User: The target is the DUF4102 domain-containing protein from Mesorhizobium sp.

Target sequence: MAHGESAVKITKRTVDAVKANGTDFYVFDSELIGFGIRVRSTGAMSYIVRYRAGSGRSAPVKRVTIAKVGKVTPDQARDVADITRVAEIRGGRLS

Starting nanobody, numbered sequentially along the chain: QVQLAETGGGLVQPGGARTLSCAASESLSNLLLMGWYRQAPGKPRELVAEITSDGGIKYGDSLKGRFTISRDNAANTVNLQMNNLAPEDTALYYCNALGLGRGRLTEYWGQGTQVTVSS

Predicted starting complex, target first:
């Protein structure tokens, strides 16, 4: 029997479907590793990017807030997240 | 890992009614939304109806009023009541869900159940 599942990217459909449930949680994207939405217990939602700060599997994981959901589209947030992650990983960003 | 199983398809006369049911292998509370899509031969798959975990409902543009989606948390199913069926409703009807499988946004599809409306 053919059943299907696939990791999918965050879209407007996703944003509209996500509801607060009294806890903090994350919804992660399939197109850009580390990109997602942080959902606060209050219902506040922000796009974030998560990455390892440094080389190797022991490097600490960092999270950077990109924008509040609603201020930009998911695609716009993803583009900013990609640029942000690259700059942070390389350690060459201007302080 | 979510598996979706559709039931309720078959042959129906024009003007008739039919209820489709979709059983999920996990609690509906673990899914962001569930719903139904359909695909007629040679046409793209289109939204029929979807319902979010908090009960919000969206219908496809031409289907509101004839179709009703509901969910039964105790039975762990999402149901589509279809009324006043017409030949243009002939399609393969798929159950669909969005969830957070293995920490990532994941879309799930059932195998589909055929509804055929013919005189």
């Amino acid at each position: 029997m053919a059943h299907g599942e696939s990791a999918v990217k965050i879209t407007k459909r996703t944003v509209d479907a996500v509801k607060a449930n009294g806890t903090d949680f994350y919804v992660f994207d399939s197109e850009l590793i580390g990109f997602g939405i942080r959902v606060r217990s209050t219902g506040a939602m922000s796009y974030i990017v998560r990455y390892r700060a440094g080389s190797g599997r022991s490097a600490p994981v960092k999270r950077v807030t990109i924008a509040k959901v609603g201020k930009v589209t998911p695609d716009q947030a993803r583009d900013v997240a990609d640029i942000t992650r690259v700059a942070e990983i390389r350690g060459g960003r201007l302080s | 890992q979510v598996q979706l199983a559709e039931t309720g398809g078959g042959l129906v006369q024009p003007g008739g009614a039919r209820t489709l049911s979709c059983a999920a292998s996990e609690s509906l509370s673990n899914l962001l939304l569930m719903g139904w899509y359909r695909q007629a031969p040679g046409k793209p798959r289109e939204l029929v109806a979807e319902i979010t975990s908090d009960g919000g409902i969206k219908y496809g543009d031409s289907l509101k009023g004839r179709f009703t989606i509901s969910r039964d948390n105790a039975a762990n199913t999402v149901n589509l009541q279809m009324n006043n069926l017409a030949p243009e409703d002939t399609a393969l009807y798929y159950c669909n869900a969005l969830g957070l499988g293995r920490g990532r946004l994941t879309e799930y599809w059932g195998q589909g159940t055929q509804v055929t409306v013919s005189s």

All structures and binding outcomes here come from computation, not measurement.

Does M34I in the binder improve or worsen binding?

Reply: It is predicted to improve it, so this variant becomes the parent sequence. Neither side chain at this CDR1 position keeps steady contact with the target. Elsewhere, the binder's Y37 now packs against target R13, and its W109 against target A2 and H3. The branched isoleucine may act indirectly, by adjusting the nanobody's own packing.

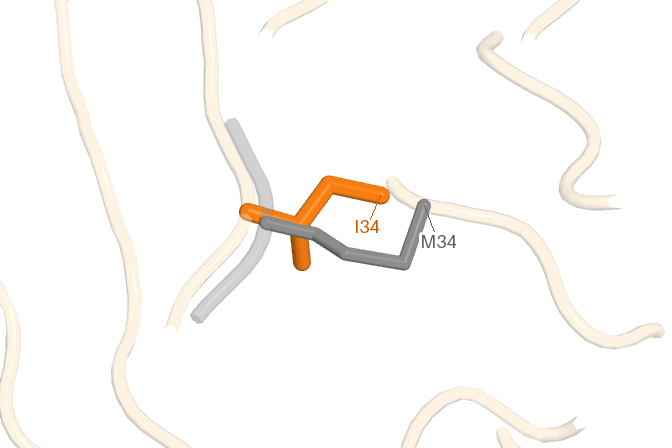
M34I, with no target residue near enough to draw; close-ups show old side chains in gray, new ones in orange and target residues in blue. Dashes in these pictures mark polar contacts in a single prediction; some don't hold up in repeat predictions, and the text doesn't count them.

User: Is complex formation favoured or disfavoured by T52K with S53G?

Reply: Strongly disfavoured, the prediction says. In CDR2, T52 rests on target A17 and S53 grazes target K19, whereas K52 only brushes target D16 and G53 holds nothing. Despite some new packing elsewhere, the binder's Y37 and L98 stop packing on target R13. Either mutation could be responsible.

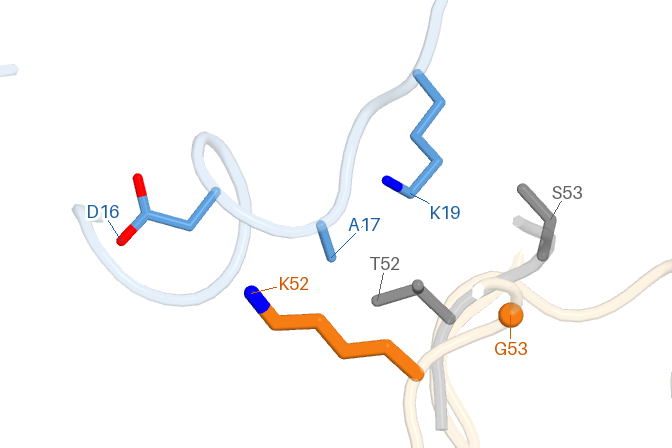
T52K and S53G beside target D16, A17 and K19.

User: Is it true that D54W with E107K would leave binding unaffected?

Reply: No, predicted binding drops sharply, and no reliable complex emerges. In the parent sequence, D54 in CDR2 forms a salt bridge with target K19, and E107 in CDR3 forms one with target R13. Tryptophan removes the first charge and lysine reverses the second, plausibly repelling the arginine, though their shares cannot be separated.

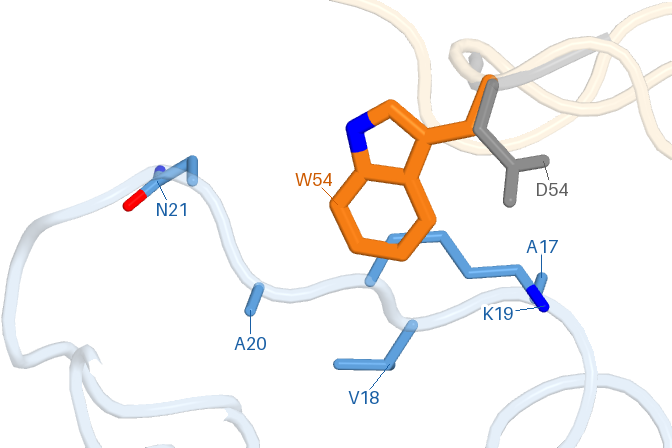
D54W overlaid on the parent's pose, with target A17, V18, K19, A20 and N21.

User: Rate L98R with G103E as a modification to the binder.

Reply: Very harmful, most likely, with no dependable binding pose predicted. Both lie in CDR3, where L98 packs on target R13 and G103 lightly touches target F28. An arginine at 98 would put like charges together, while glutamate at 103 may restrict a loop that needs glycine's flexibility.

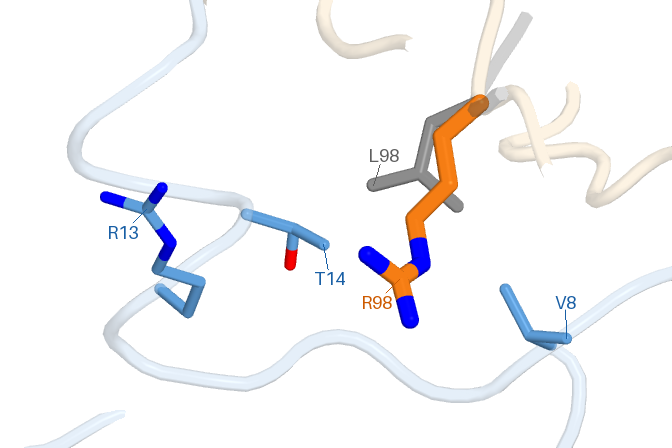
L98R near target V8, R13 and T14.

User: Would the variant with E50D and Y108D be a stronger or a weaker candidate?

Reply: Much weaker, by prediction. The shorter D50 keeps E50's salt bridge to target R13, but D108 gives up the packing that Y108, in CDR3, has against target E5. The binder's L98 also stops packing on R13. Replacing a ring with an acid near a glutamate looks unfavourable, although E50D may contribute too.

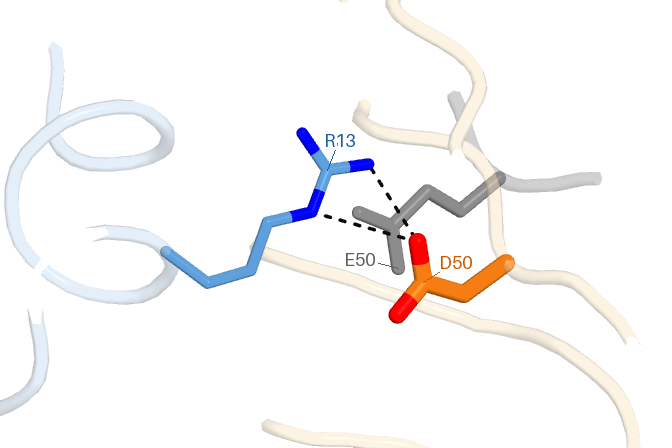
E50D next to target R13.

User: How would binding shift if the binder took on D54E and L98D?

Reply: It is expected to weaken greatly, and the complex cannot be placed with confidence. E54 keeps the charge that pairs with target K19 but lengthens its reach. D98 could in principle attract target R13, yet it removes the leucine's nonpolar surface. That loss is a plausible cause, though this pair does not isolate it.

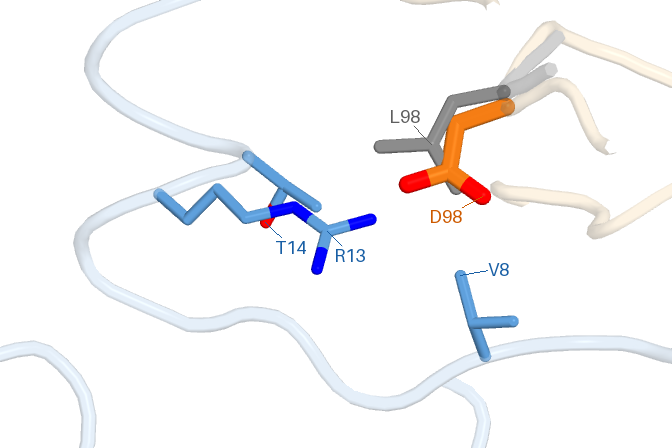
L98D with target V8, R13 and T14.

User: Does L98N alone improve or worsen binding?

Reply: It worsens predicted binding. Where leucine packs on target R13, the polar asparagine only skims target V8, R13 and T14. The arginine also loses its packing with binder Y37 and its salt bridge with binder E107. This suggests that L98 helps hold R13 where its other partners can reach it.

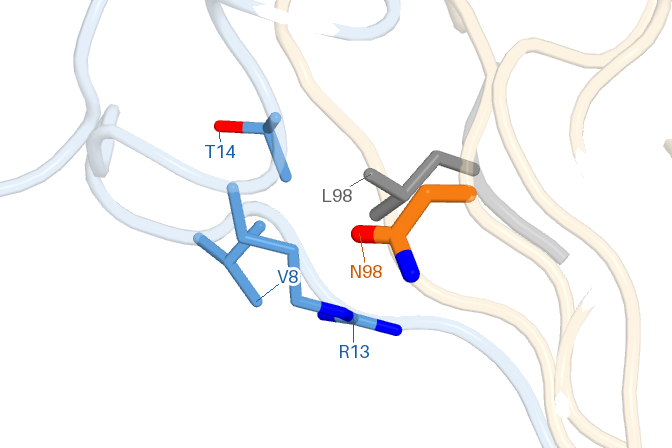
L98N among target V8, R13 and T14.

User: Do S53E and R102F together favour or disfavour complex formation?

Reply: They heavily disfavour it in the model, which finds no convincing pose. S53 only grazes target K19, and R102 in CDR3 has no stable target contact, so the contacts do not explain the result. An acid near a lysine evidently guarantees nothing.

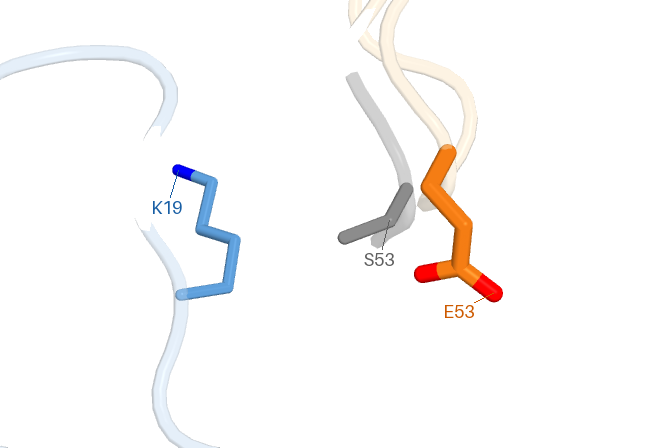
S53E near target K19.

User: Would L105I leave binding unaffected?

Reply: No, computed binding rises, and this variant is the new parent sequence. Like leucine, I105 in CDR3 packs on target V8, T14 and V27 and makes a backbone hydrogen bond with V8. It loses target I10, and the backbone bond to target F28 passes to binder G103. Binder L98 gains packing on T14, while binder L33 and T52 lose some of theirs. Branching close to the backbone may suit this extended stretch.

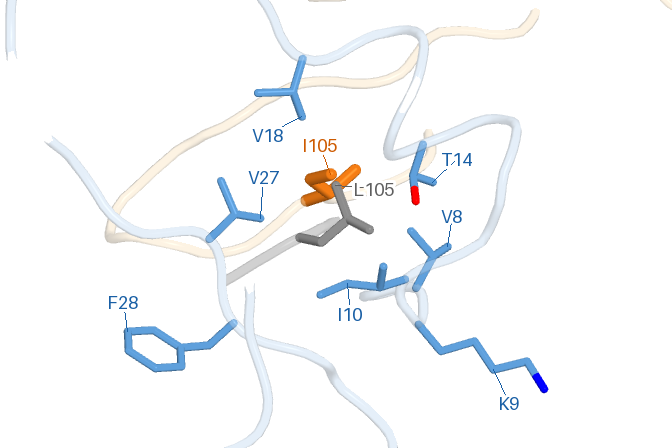
L105I with target V8, K9, I10, T14, V18, V27 and F28.

User: How do you rate T52M with I105M?

Reply: Harmful, according to the prediction. Position 52 trades a faint touch on target K19 for equally faint ones on target D16 and A17. M105 keeps isoleucine's partners, so the contacts offer no clear explanation. Methionine's flexibility could be a cost at either site.

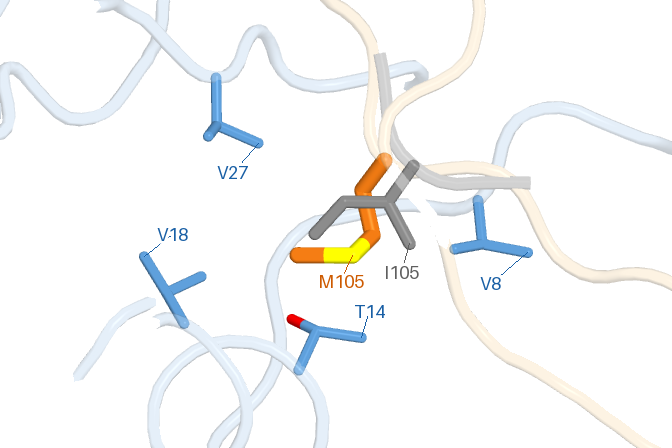
I105M against target V8, T14, V18 and V27.

User: Would T52L with R104Y make a stronger or a weaker candidate?

Reply: Neither; it is predicted to be about equivalent, and the parent sequence stays. L52 sits loosely by target D16, A17 and K19. In CDR3, R104 only brushes target F28 and S30, whereas Y104 packs on target F28 and D29. Meanwhile, binder L32 loses its packing on target V18, so gains and losses may cancel.

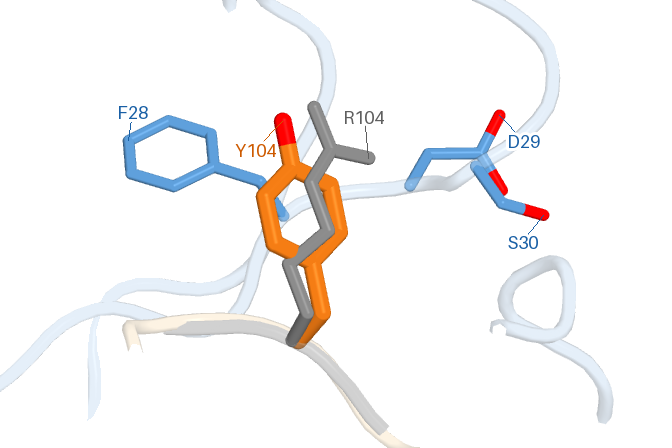
R104Y beside target F28, D29 and S30.

User: How would binding shift with L98F and I105V?

Reply: It would likely weaken severely, as no trustworthy pose is predicted. L98 and I105 both pack on target T14, with R13 and V27 among their respective partners. Phenylalanine may crowd the target's helix while valine underfills the neighbouring space, but neither is tested alone.

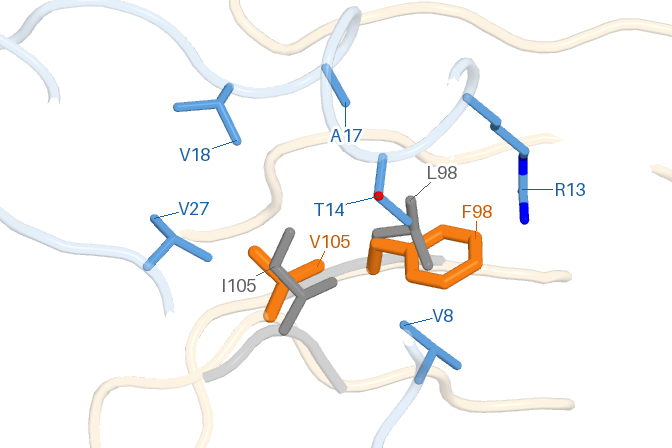
I105V and L98F overlaid on the parent's pose, with target V8, R13, T14, A17, V18 and V27.

User: Does R104Y by itself improve or worsen binding?

Reply: Neither; it looks neutral in the prediction and is not kept. Tyrosine replaces arginine's glancing contacts with packing on target A7, F28, D29 and S30, and no loss appears elsewhere. Extra contact at this position does not necessarily mean a better design.

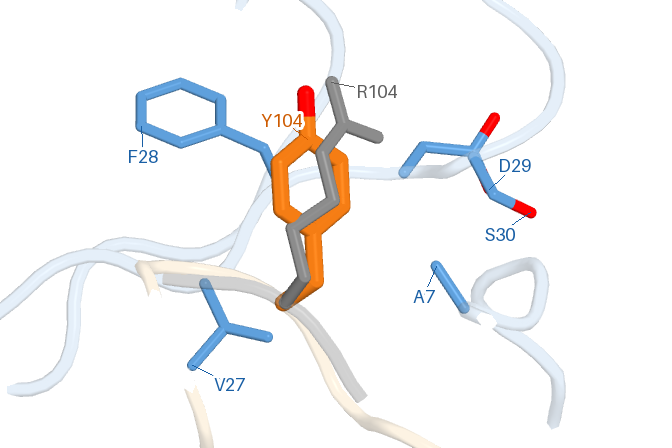
R104Y with target A7, V27, F28, D29 and S30.

User: Is complex formation favoured or disfavoured by E50W?

Reply: Strongly disfavoured, with no credible complex predicted. E50 in CDR2 forms a salt bridge with target R13. Tryptophan removes that charge and adds a large ring beside an arginine already surrounded by binder side chains. Lost pairing, crowding or both could explain it.

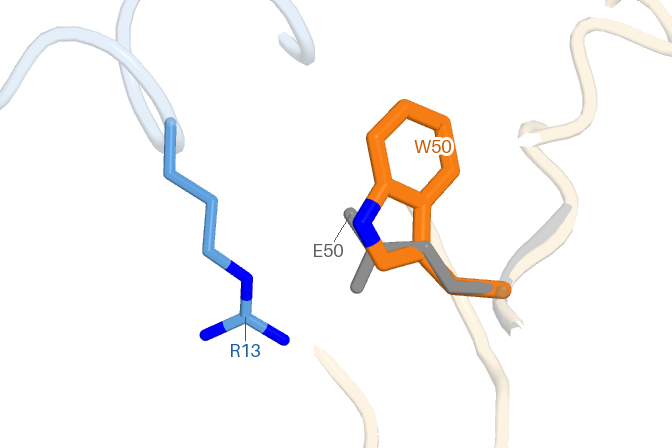
E50W overlaid on the parent's pose, with target R13.

User: Is it true that L98S would leave binding unaffected?

Reply: No, modelled binding drops. Leucine packs on target R13 and T14, which the small serine scarcely reaches. Binder L33 and E50 gain packing on R13, but binder Y37 loses it. As with asparagine, a polar side chain seems a poor substitute for leucine's nonpolar bulk.

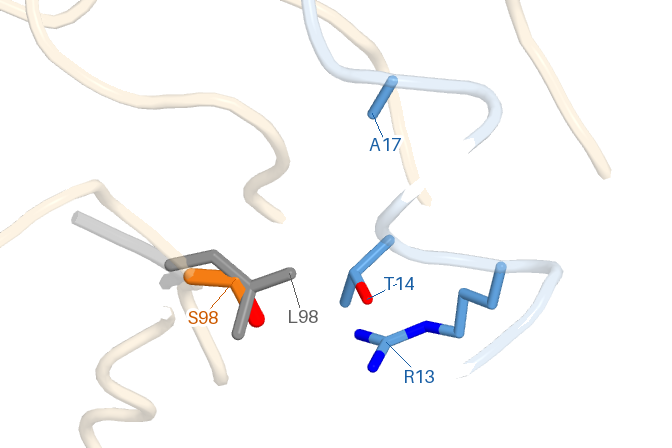
L98S near target R13, T14 and A17.

User: Rate L33I as a modification.

Reply: Most likely harmful to predicted binding. In CDR1, L33 packs on target A17. Isoleucine keeps that contact and adds target R13, but binder Y37 no longer packs on the arginine. The different branching may nudge R13 out of a better arrangement.

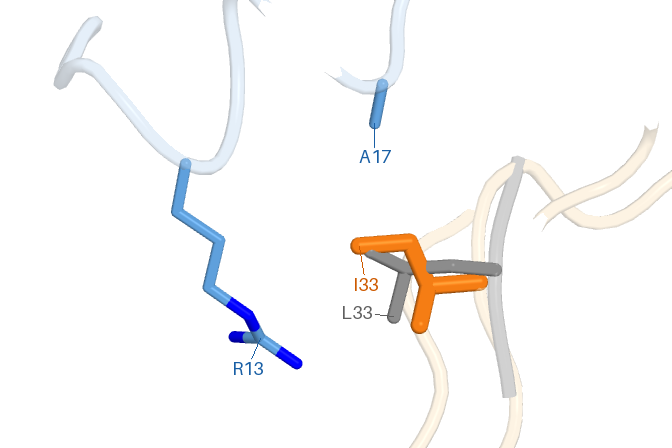
L33I against target R13 and A17.

User: Would the variant with L33R and L98F be a stronger or a weaker candidate?

Reply: Far weaker, it seems, since the prediction settles on no reliable pose. Both leucines lie against the target's helix, L33 on A17 and L98 on R13 and T14. R33 would bring positive charge near R13, and F98 adds bulk. Both variants containing L98F fare badly, but each carries a second mutation.

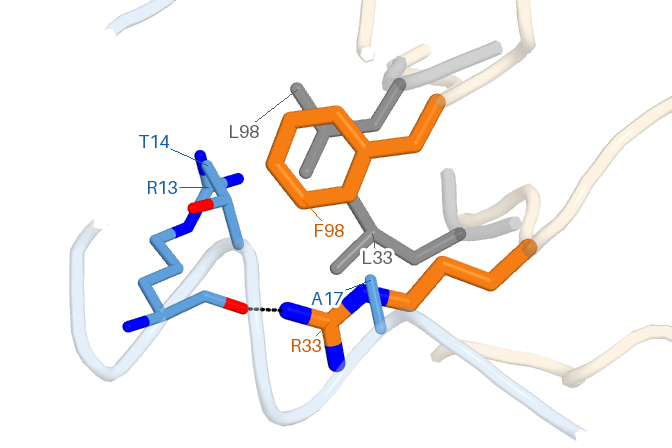
L98F and L33R with target R13, T14 and A17.

User: How would binding shift if the binder took on G101L and T106I?

Reply: It is predicted to strengthen, and both CDR3 mutations enter the parent sequence. Position 101 has no steady target contact before or after. T106 only skims target E5, S6 and A7, whereas I106 packs on E5 and A7. Isoleucine keeps threonine's strand-friendly branching and adds nonpolar surface, which could explain the gain, though L101 may help indirectly.

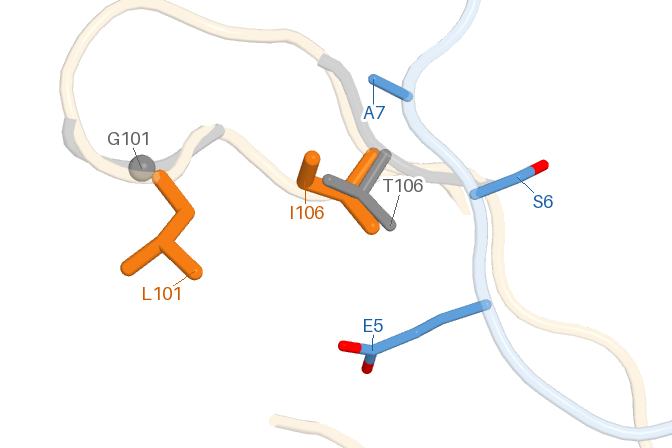
T106I and G101L with target E5, S6 and A7.

User: Which design is best overall?

Reply: That last variant, carrying M34I, G101L, L105I and T106I. Its modelled interface is confident, and its predicted binding is far better than the starting nanobody's.

Final sequence: QVQLAETGGGLVQPGGARTLSCAASESLSNLLLIGWYRQAPGKPRELVAEITSDGGIKYGDSLKGRFTISRDNAANTVNLQMNNLAPEDTALYYCNALGLLRGRIIEYWGQGTQVTVSS

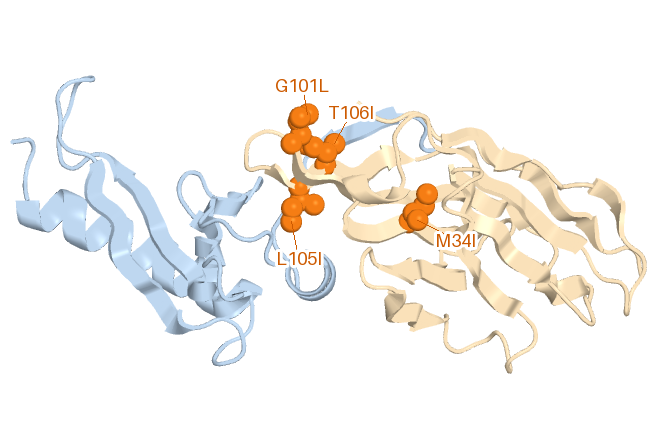
The whole final complex, with the target in pale blue, the binder in pale orange and side chains that differ from the start as orange spheres.

User: What does this target want from a binder?

Reply: The predictions favour a close-fitting surround for target R13: salt bridges from binder E50 and E107, hydrogen bonds from Y37 and N96, and leucine packing at 98. Along the same helix, binder L32 and L33 cover target A17, and just beyond it D54 pairs with target K19.

They also favour an extended CDR3, with binder G103, I105, E107 and the framework's W109 making backbone hydrogen bonds to target F28, V8, S6 and G4, respectively. Binder L100 covers target F25 and V27, and Y108 lies on target E5. Isoleucine is favoured at binder positions 34 and 105 and, alongside L101, at 106. Position 104 accepts arginine or tyrosine.

The changes to avoid, on these predictions, are small polar residues at 98, tryptophan at 50 and isoleucine at 33. Positive charge near target R13, extra bulk at 98 and loss of the acid at 54 or the ring at 108 also look risky, although that evidence comes only from paired mutations.